# Fitting a nanobody to a SKP1-like protein

A surface that mixes charged and nonpolar groups poses a chemical problem: a binder must cover the greasy parts without burying an unpaired charge or bringing like charges together. This site, on a SKP1-like protein from Thalictroideae, was such a surface, largely helical, with glutamates and lysines among aromatic and aliphatic side chains.

Target sequence: MVEKKFLTLRTSDGETFKVEEDVILQSETIKQLVEDGCGDGQIPLANVTGNILTMVIEYCKYHLGNKKLGEEIKDWDDKFIDVDQKIIFDVILAANYMNIKGLLDLACVKISKMISGKPVPEIRKILGIEIHGFSEEEEEENRRWNLWAYED

Starting nanobody (VHH): QVQLVESGGGLVQAGDSLRLSCAASGRSVSRYDMGWFRQALGKEREFVAVIKRYIGRTYYTDSVKGRFTISRDNAKNTVYLQMNSLKPEDTAVYYCARSDEVLSGFEMSESEVSYWGQGTQVTVSS

In silico complex, binder last:
Amino acid sequence: MVEKKFLTLRTSDGETFKVEEDVILQSETIKQLVEDGCGDGQIPLANVTGNILTMVIEYCKYHLGNKKLGEEIKDWDDKFIDVDQKIIFDVILAANYMNIKGLLDLACVKISKMISGKPVPEIRKILGIEIHGFSEEEEEENRRWNLWAYED
Amino acid sequence: QVQLVESGGGLVQAGDSLRLSCAASGRSVSRYDMGWFRQALGKEREFVAVIKRYIGRTYYTDSVKGRFTISRDNAKNTVYLQMNSLKPEDTAVYYCARSDEVLSGFEMSESEVSYWGQGTQVTVSS
Repeated sequence: MVEKKFLTLRTSDGETFKVEEDVILQSETIKQLVEDGCGDGQIPLANVTGNILTMVIEYCKYHLGNKKLGEEIKDWDDKFIDVDQKIIFDVILAANYMNIKGLLDLACVKISKMISGKPVPEIRKILGIEIHGFSEEEEEENRRWNLWAYED
Repeated sequence: QVQLVESGGGLVQAGDSLRLSCAASGRSVSRYDMGWFRQALGKEREFVAVIKRYIGRTYYTDSVKGRFTISRDNAKNTVYLQMNSLKPEDTAVYYCARSDEVLSGFEMSESEVSYWGQGTQVTVSS
């Protein structure tokens, strides 16, 4: 166990990453593939782009070490996840796909903090939910029905 | 092979601004972690700033936060260091650096650097 082992990951946008095995085995998905003997060659990550896999590897590299103080880890995590909400959603998807619980929890907590105490229209914008609960056609029909109901 | 060519250094007065450029050959700078280091006379080379690959998150050593800004122009394959409110203690040779490996932290260490530029002198007089 003196020499480092590497795995090769291929992202959905065609980037290839050579990463130390112990770093990426924090992914339970990758761990299972390696235990099943499927770690030779390139491991395709169908739903993870290179920009997001870079962040995944950064997270895993930092968290591989065990001698950090809990407060230091929290400060690092807060700085690490201080990115645009679109990136945070992509990190959530990647962490869920790769089954990296710590990263998933971190990204979900960040979204929770971003929406905390905000009015509903702003929360919808942050989460990418459509402003209306109905399609344009459904809203138009409701308006016509309401107008018709109130006329004499 | 890979070449990093710094420019924009010079002699300026305290309080002035300078912009350093690092022109890179080869693949886009957006695919690598790109940084600036500096070395004052008689001192060890120290990390100044980094712009991370793809998304472009930026990190700075404490002594330059709020005064220096790292950026890149992917079309020109160039990384910049905008240095505002310059101080005599900023006097150093400034080096562009590229790391091919994903960094283990926010800052770039010398051991993670794959390629160095030749350096450009910045001198800030009082």

Residues are numbered sequentially along each chain, not by an antibody scheme. All structures and binding outcomes were computed, and none was measured.

## 1. Phenylalanine 106 to glycine

In the binder's CDR3 loop, Phe106 rested against target Trp76, Lys79 and Phe80. When glycine was introduced, predicted binding declined sharply. Gly106 made no lasting contact, suggesting that the ring had supplied important packing. The starting design was retained.

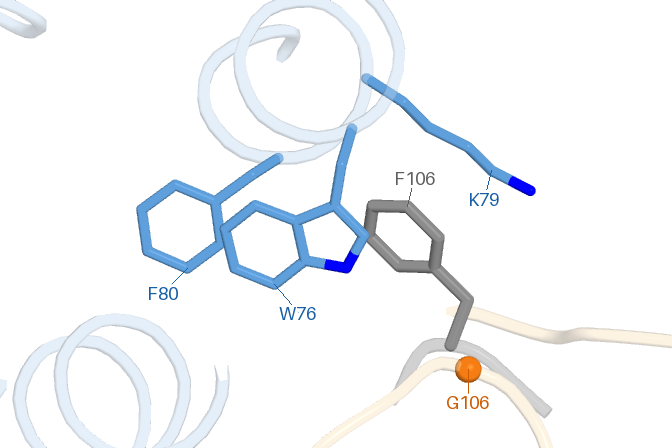
Phenylalanine 106 to glycine beside target Trp76, Lys79 and Phe80, with the old side chain gray, the new residue orange and the target blue. Throughout, dashed lines are the polar contacts of just the one model drawn; some don't hold up in repeat predictions, and the text doesn't count them.

## 2. Isoleucine 55 to glycine and tyrosine 59 to aspartate

In CDR2, Ile55 touched target Asn51, Met55 and Ile87, while Tyr59 lay against target Lys79. With both swaps, the modelled complex seemed more tightly bound, and both were carried forward.

Asp59 formed a salt bridge with Lys79. Gly55 only grazed target Val83 and Ile87, but binder Tyr54 moved onto target Ile52, Met55 and Ile87. Either the charge pair or the freed space could have helped.

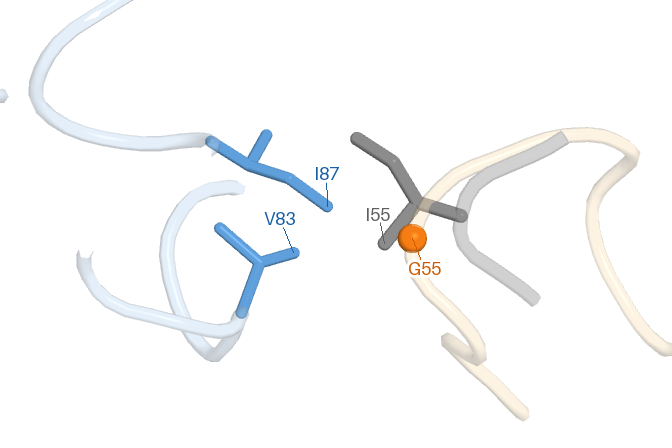
Isoleucine 55 to glycine near target Val83 and Ile87, with the old binder laid onto the new pose.

## 3. Aspartate 33 to alanine

Asp33, in CDR1, sat near another negative charge, target Glu58. The swap appeared to boost predicted binding and was kept. Ala33 had no stable contact, so relief of repulsion was a likely cause. Binder Arg53 also gained a salt bridge to target Glu15 and a hydrogen bond to target Asn51.

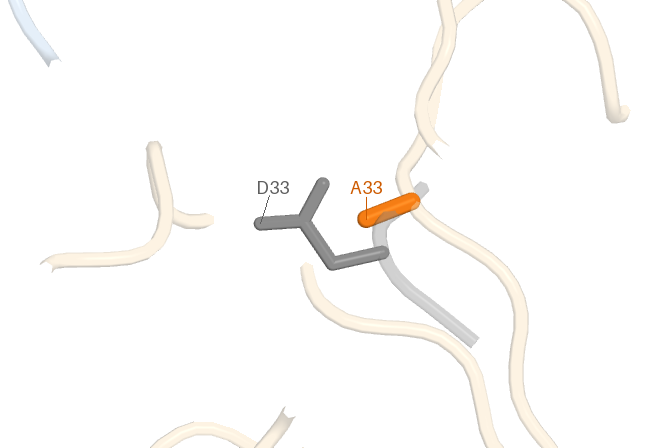
Aspartate 33 to alanine, with no target residue close enough to draw.

## 4. Serine 104 to threonine

Ser104, in CDR3, brushed target Lys61 and Tyr62. The mutant's computed binding was probably indistinguishable from that of the best design so far, so serine stayed. Threonine packed against target Glu58, Lys61 and Tyr62, but binder Phe106 lost contact with target Phe80, perhaps offsetting the gain.

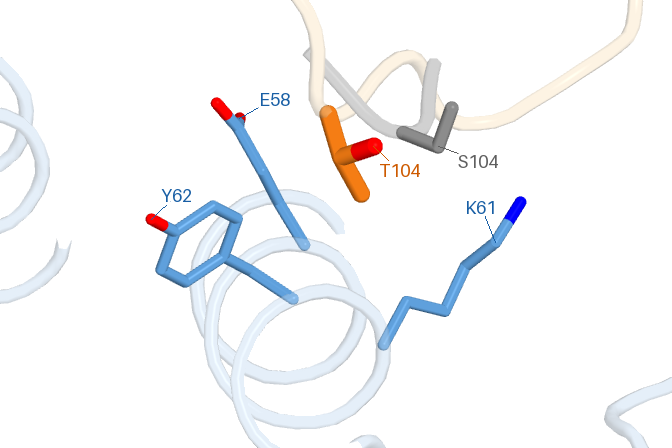
Serine 104 to threonine beside target Glu58, Lys61 and Tyr62.

## 5. Phenylalanine 106 to leucine

Binder Phe106 still lay against target Trp76, Lys79 and Phe80. Incorporating leucine was predicted to reduce affinity greatly, and the swap was dropped. Leucine reached the same residues, although binder Arg53 lost its links to target Glu15 and Asn51. A branched side chain apparently could not substitute for a broad, flat ring.

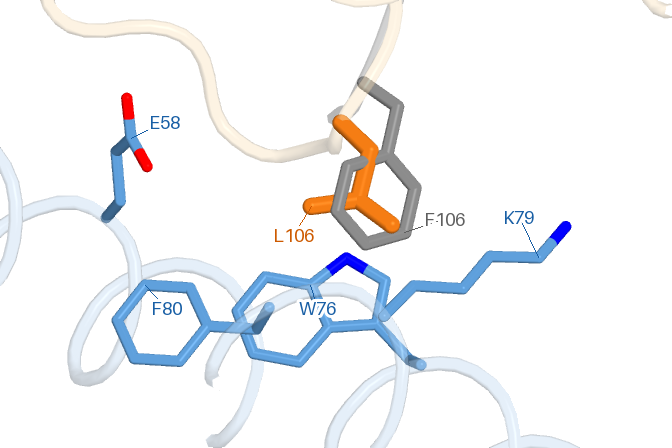
Phenylalanine 106 to leucine among target Glu58, Trp76, Lys79 and Phe80.

## 6. Serine 104 to aspartate

Binder Ser104 made only light contact with target Lys61 and Tyr62. With aspartate, the binder was expected to grip far worse, and the mutant was discarded. Asp104 merely skimmed Lys61, and the binder shifted. Since threonine had been tolerated, the likely problem was negative charge near target Glu58.

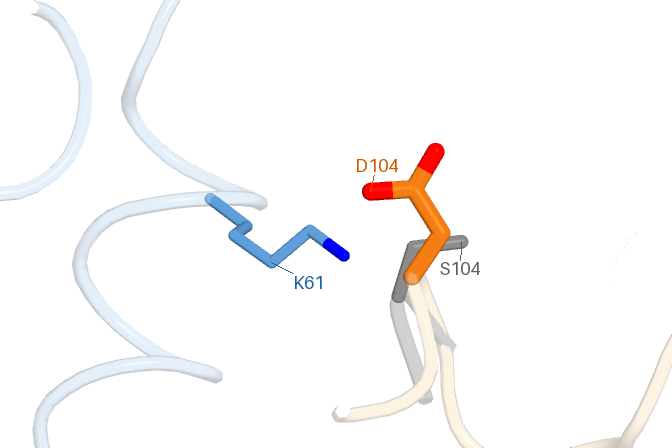
Serine 104 to aspartate beside target Lys61.

## 7. Leucine 103 to phenylalanine

Leu103, in CDR3, grazed target Glu58 and Lys61. When phenylalanine was introduced, predicted binding improved, and this mutant became the best design so far.

Phe103 itself scarcely reached Glu58. Binder Tyr54 left target Ile52 and Ile87 for Thr54 and Glu58, hydrogen-bonding to the latter. The benefit may have been indirect, but the contacts did not clearly explain it.

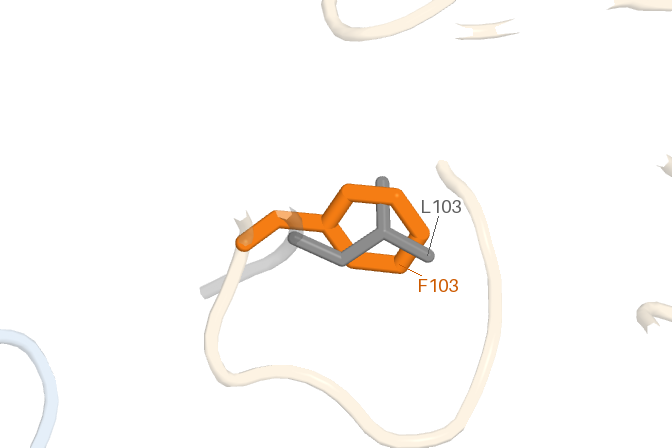
Leucine 103 to phenylalanine, with no target residue near enough to show.

## 8. Arginine 31 to lysine

Arg31, in CDR1, now touched target Glu15 only lightly. With lysine, the modelled complex seemed about as tightly bound, and arginine remained. Lys31 found no steady partner, suggesting that this peripheral contact contributed little.

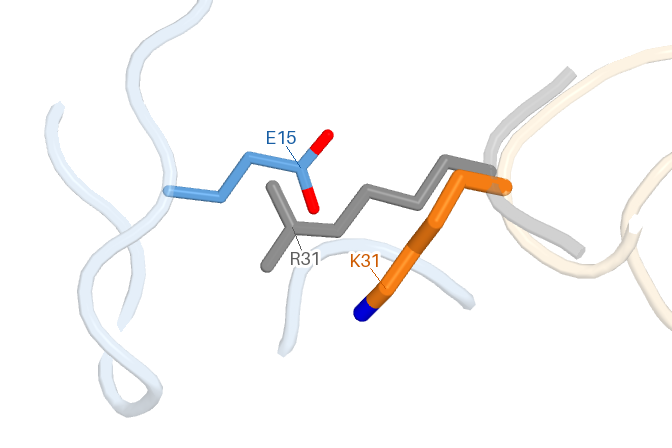
Arginine 31 to lysine near target Glu15.

## 9. Arginine 53 to tyrosine

Arg53, in CDR2, paired with target Glu15, hydrogen-bonded to Asn51 and lay against Gly50 and Thr54. In the calculations, the swap appeared neutral and was not kept. Tyr53 packed against target Thr54 and Glu58 and hydrogen-bonded to Glu58, so one set of interactions may have replaced another.

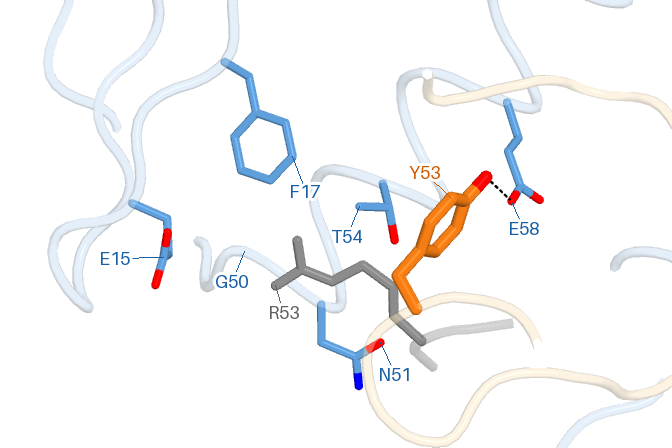
Arginine 53 to tyrosine near target Glu15, Asn51, Thr54 and Glu58.

## 10. Arginine 31 to tyrosine

Binder Arg31 had only its glancing contact with target Glu15. The tyrosine mutant was modelled as probably looser than the best design so far and was set aside. Tyr31 rested on Glu15, while binder Arg53 lost its hydrogen bond to target Asn51. Given the tolerance for lysine, a positive charge may have suited this acidic neighbor better than a ring did.

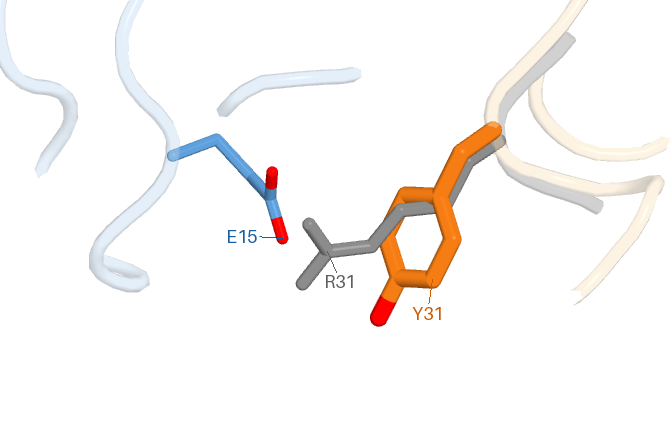
Arginine 31 to tyrosine beside target Glu15.

## 11. Tyrosine 54 to phenylalanine

Tyr54, in CDR2, contacted target Asn51, Thr54, Met55 and Glu58, with a hydrogen bond to Glu58. Incorporating phenylalanine was predicted to leave affinity about the same, so tyrosine stayed. Phe54 settled against target Asn51, Ile52, Met55 and Ile87, and binder Arg57 paired with Glu58, possibly compensating for the missing hydroxyl.

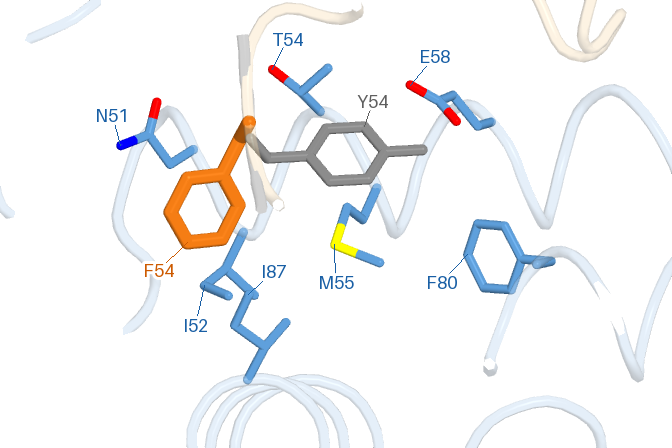
Tyrosine 54 to phenylalanine among target Asn51, Ile52, Met55, Glu58 and Ile87.

## 12. Arginine 53 to serine and phenylalanine 106 to isoleucine

Binder Arg53 engaged target Glu15, Gly50, Asn51 and Thr54, while Phe106 covered target Trp76, Lys79 and Phe80. With both swaps, the binder was predicted to grip much worse, and neither was kept.

Ser53 only brushed Thr54, and Ile106 missed Phe80. Loss of the ring was a plausible cause, given the earlier mutants, but the two effects could not be separated.

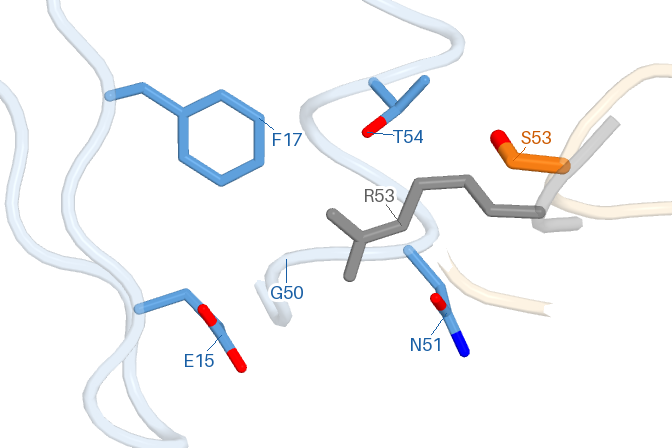
Arginine 53 to serine near target Glu15, Gly50, Asn51 and Thr54.

## 13. Valine 102 to alanine

Val102, in CDR3, touched target Phe17, Thr54, Ile57 and Glu58, and its backbone hydrogen-bonded to Lys61. When alanine was introduced, predicted binding held steady, and valine was retained. Ala102 preserved the Ile57 contact and the backbone bond, which may have mattered more than side-chain bulk.

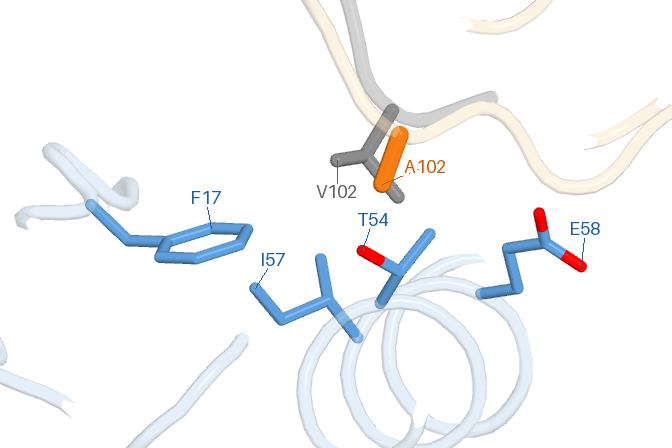
Valine 102 to alanine beside target Phe17, Thr54, Ile57 and Glu58.

## 14. Arginine 57 to leucine and phenylalanine 106 to valine

Arg57, in CDR2, hydrogen-bonded to the backbone of target Lys79 and Phe80, residues that binder Phe106 also touched along with Trp76. With both swaps, the computed complex seemed far more loosely bound, and the mutant was dropped. It could not be placed reliably on the target, so its contacts were unknown and neither swap could be blamed alone.

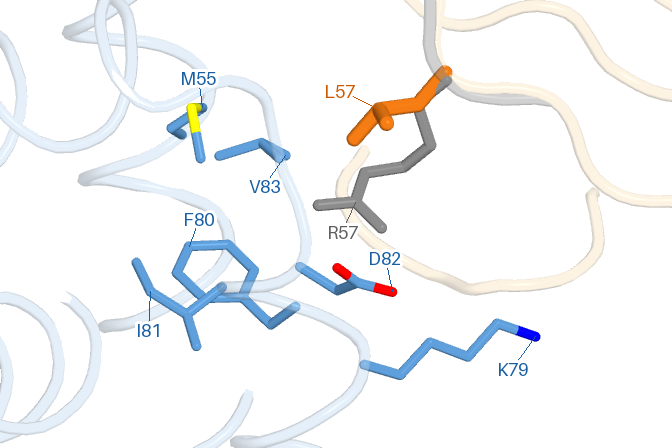
Arginine 57 to leucine near target Met55, Lys79, Phe80 and Val83, with the mutant laid onto the earlier design's pose.

## 15. Aspartate 59 to phenylalanine

Binder Asp59 formed a salt bridge with target Lys79. The swap appeared neutral for predicted binding, and aspartate stayed. Phe59 made no persistent contact, so the bridge seemed dispensable. This hinted, without proving it, that Gly55 had mattered more in mutant 2.

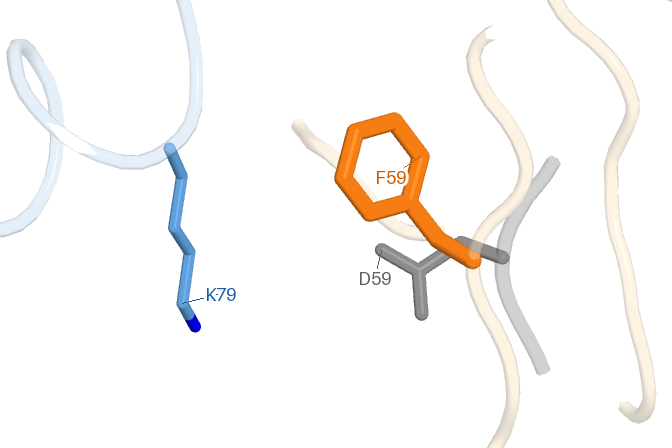
Aspartate 59 to phenylalanine near target Lys79.

## 16. Glycine 55 to aspartate

Binder Gly55 just reached target Ile87. By computation, the mutant was probably much looser than the best design so far, and it was discarded. Asp55 contacted target Val83 and Asp84 and hydrogen-bonded to the Asp84 backbone, but the binder sat differently. Added bulk and charge may have fitted poorly beside nonpolar Ile87.

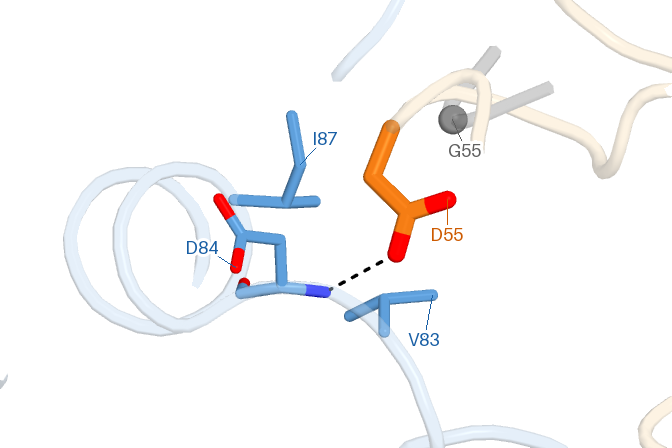
Glycine 55 to aspartate beside target Val83, Asp84 and Ile87.

## What this target wants from a binder

The best design overall was mutant 7, predicted to bind far better than the start. It combined aspartate 33 to alanine, isoleucine 55 to glycine, tyrosine 59 to aspartate and leucine 103 to phenylalanine.

Final sequence: QVQLVESGGGLVQAGDSLRLSCAASGRSVSRYAMGWFRQALGKEREFVAVIKRYGGRTDYTDSVKGRFTISRDNAKNTVYLQMNSLKPEDTAVYYCARSDEVFSGFEMSESEVSYWGQGTQVTVSS

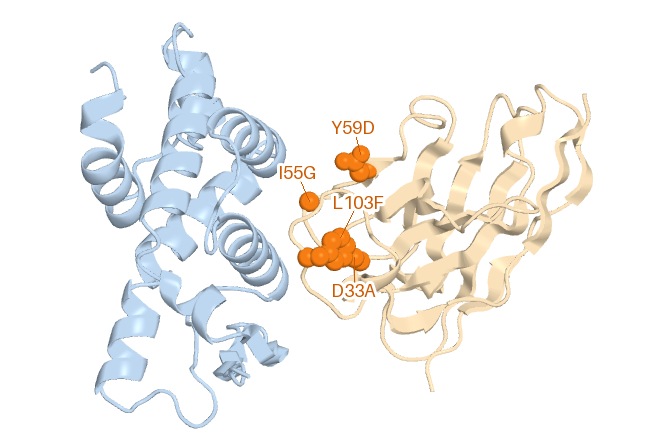
The final complex, with the target pale blue, the binder pale orange and the changed side chains as orange spheres.

CDR2 and CDR3 carried the modelled interface. The predictions most consistently favored phenylalanine at binder position 106, against target Trp76, Lys79 and Phe80. They also favored small, uncharged residues at binder positions 33 and 104, phenylalanine at 103 and, less certainly, glycine at 55 and a positive charge at 31.

Binder Lys52 paired with target Glu58, and Arg57 held the target backbone, but neither was tested alone. Binder positions 53, 54, 59 and 102 accepted tyrosine, phenylalanine, phenylalanine and alanine, respectively. The predictions argued against aspartate at 33, 55 or 104, tyrosine at 31 and, above all, giving up the ring at 106.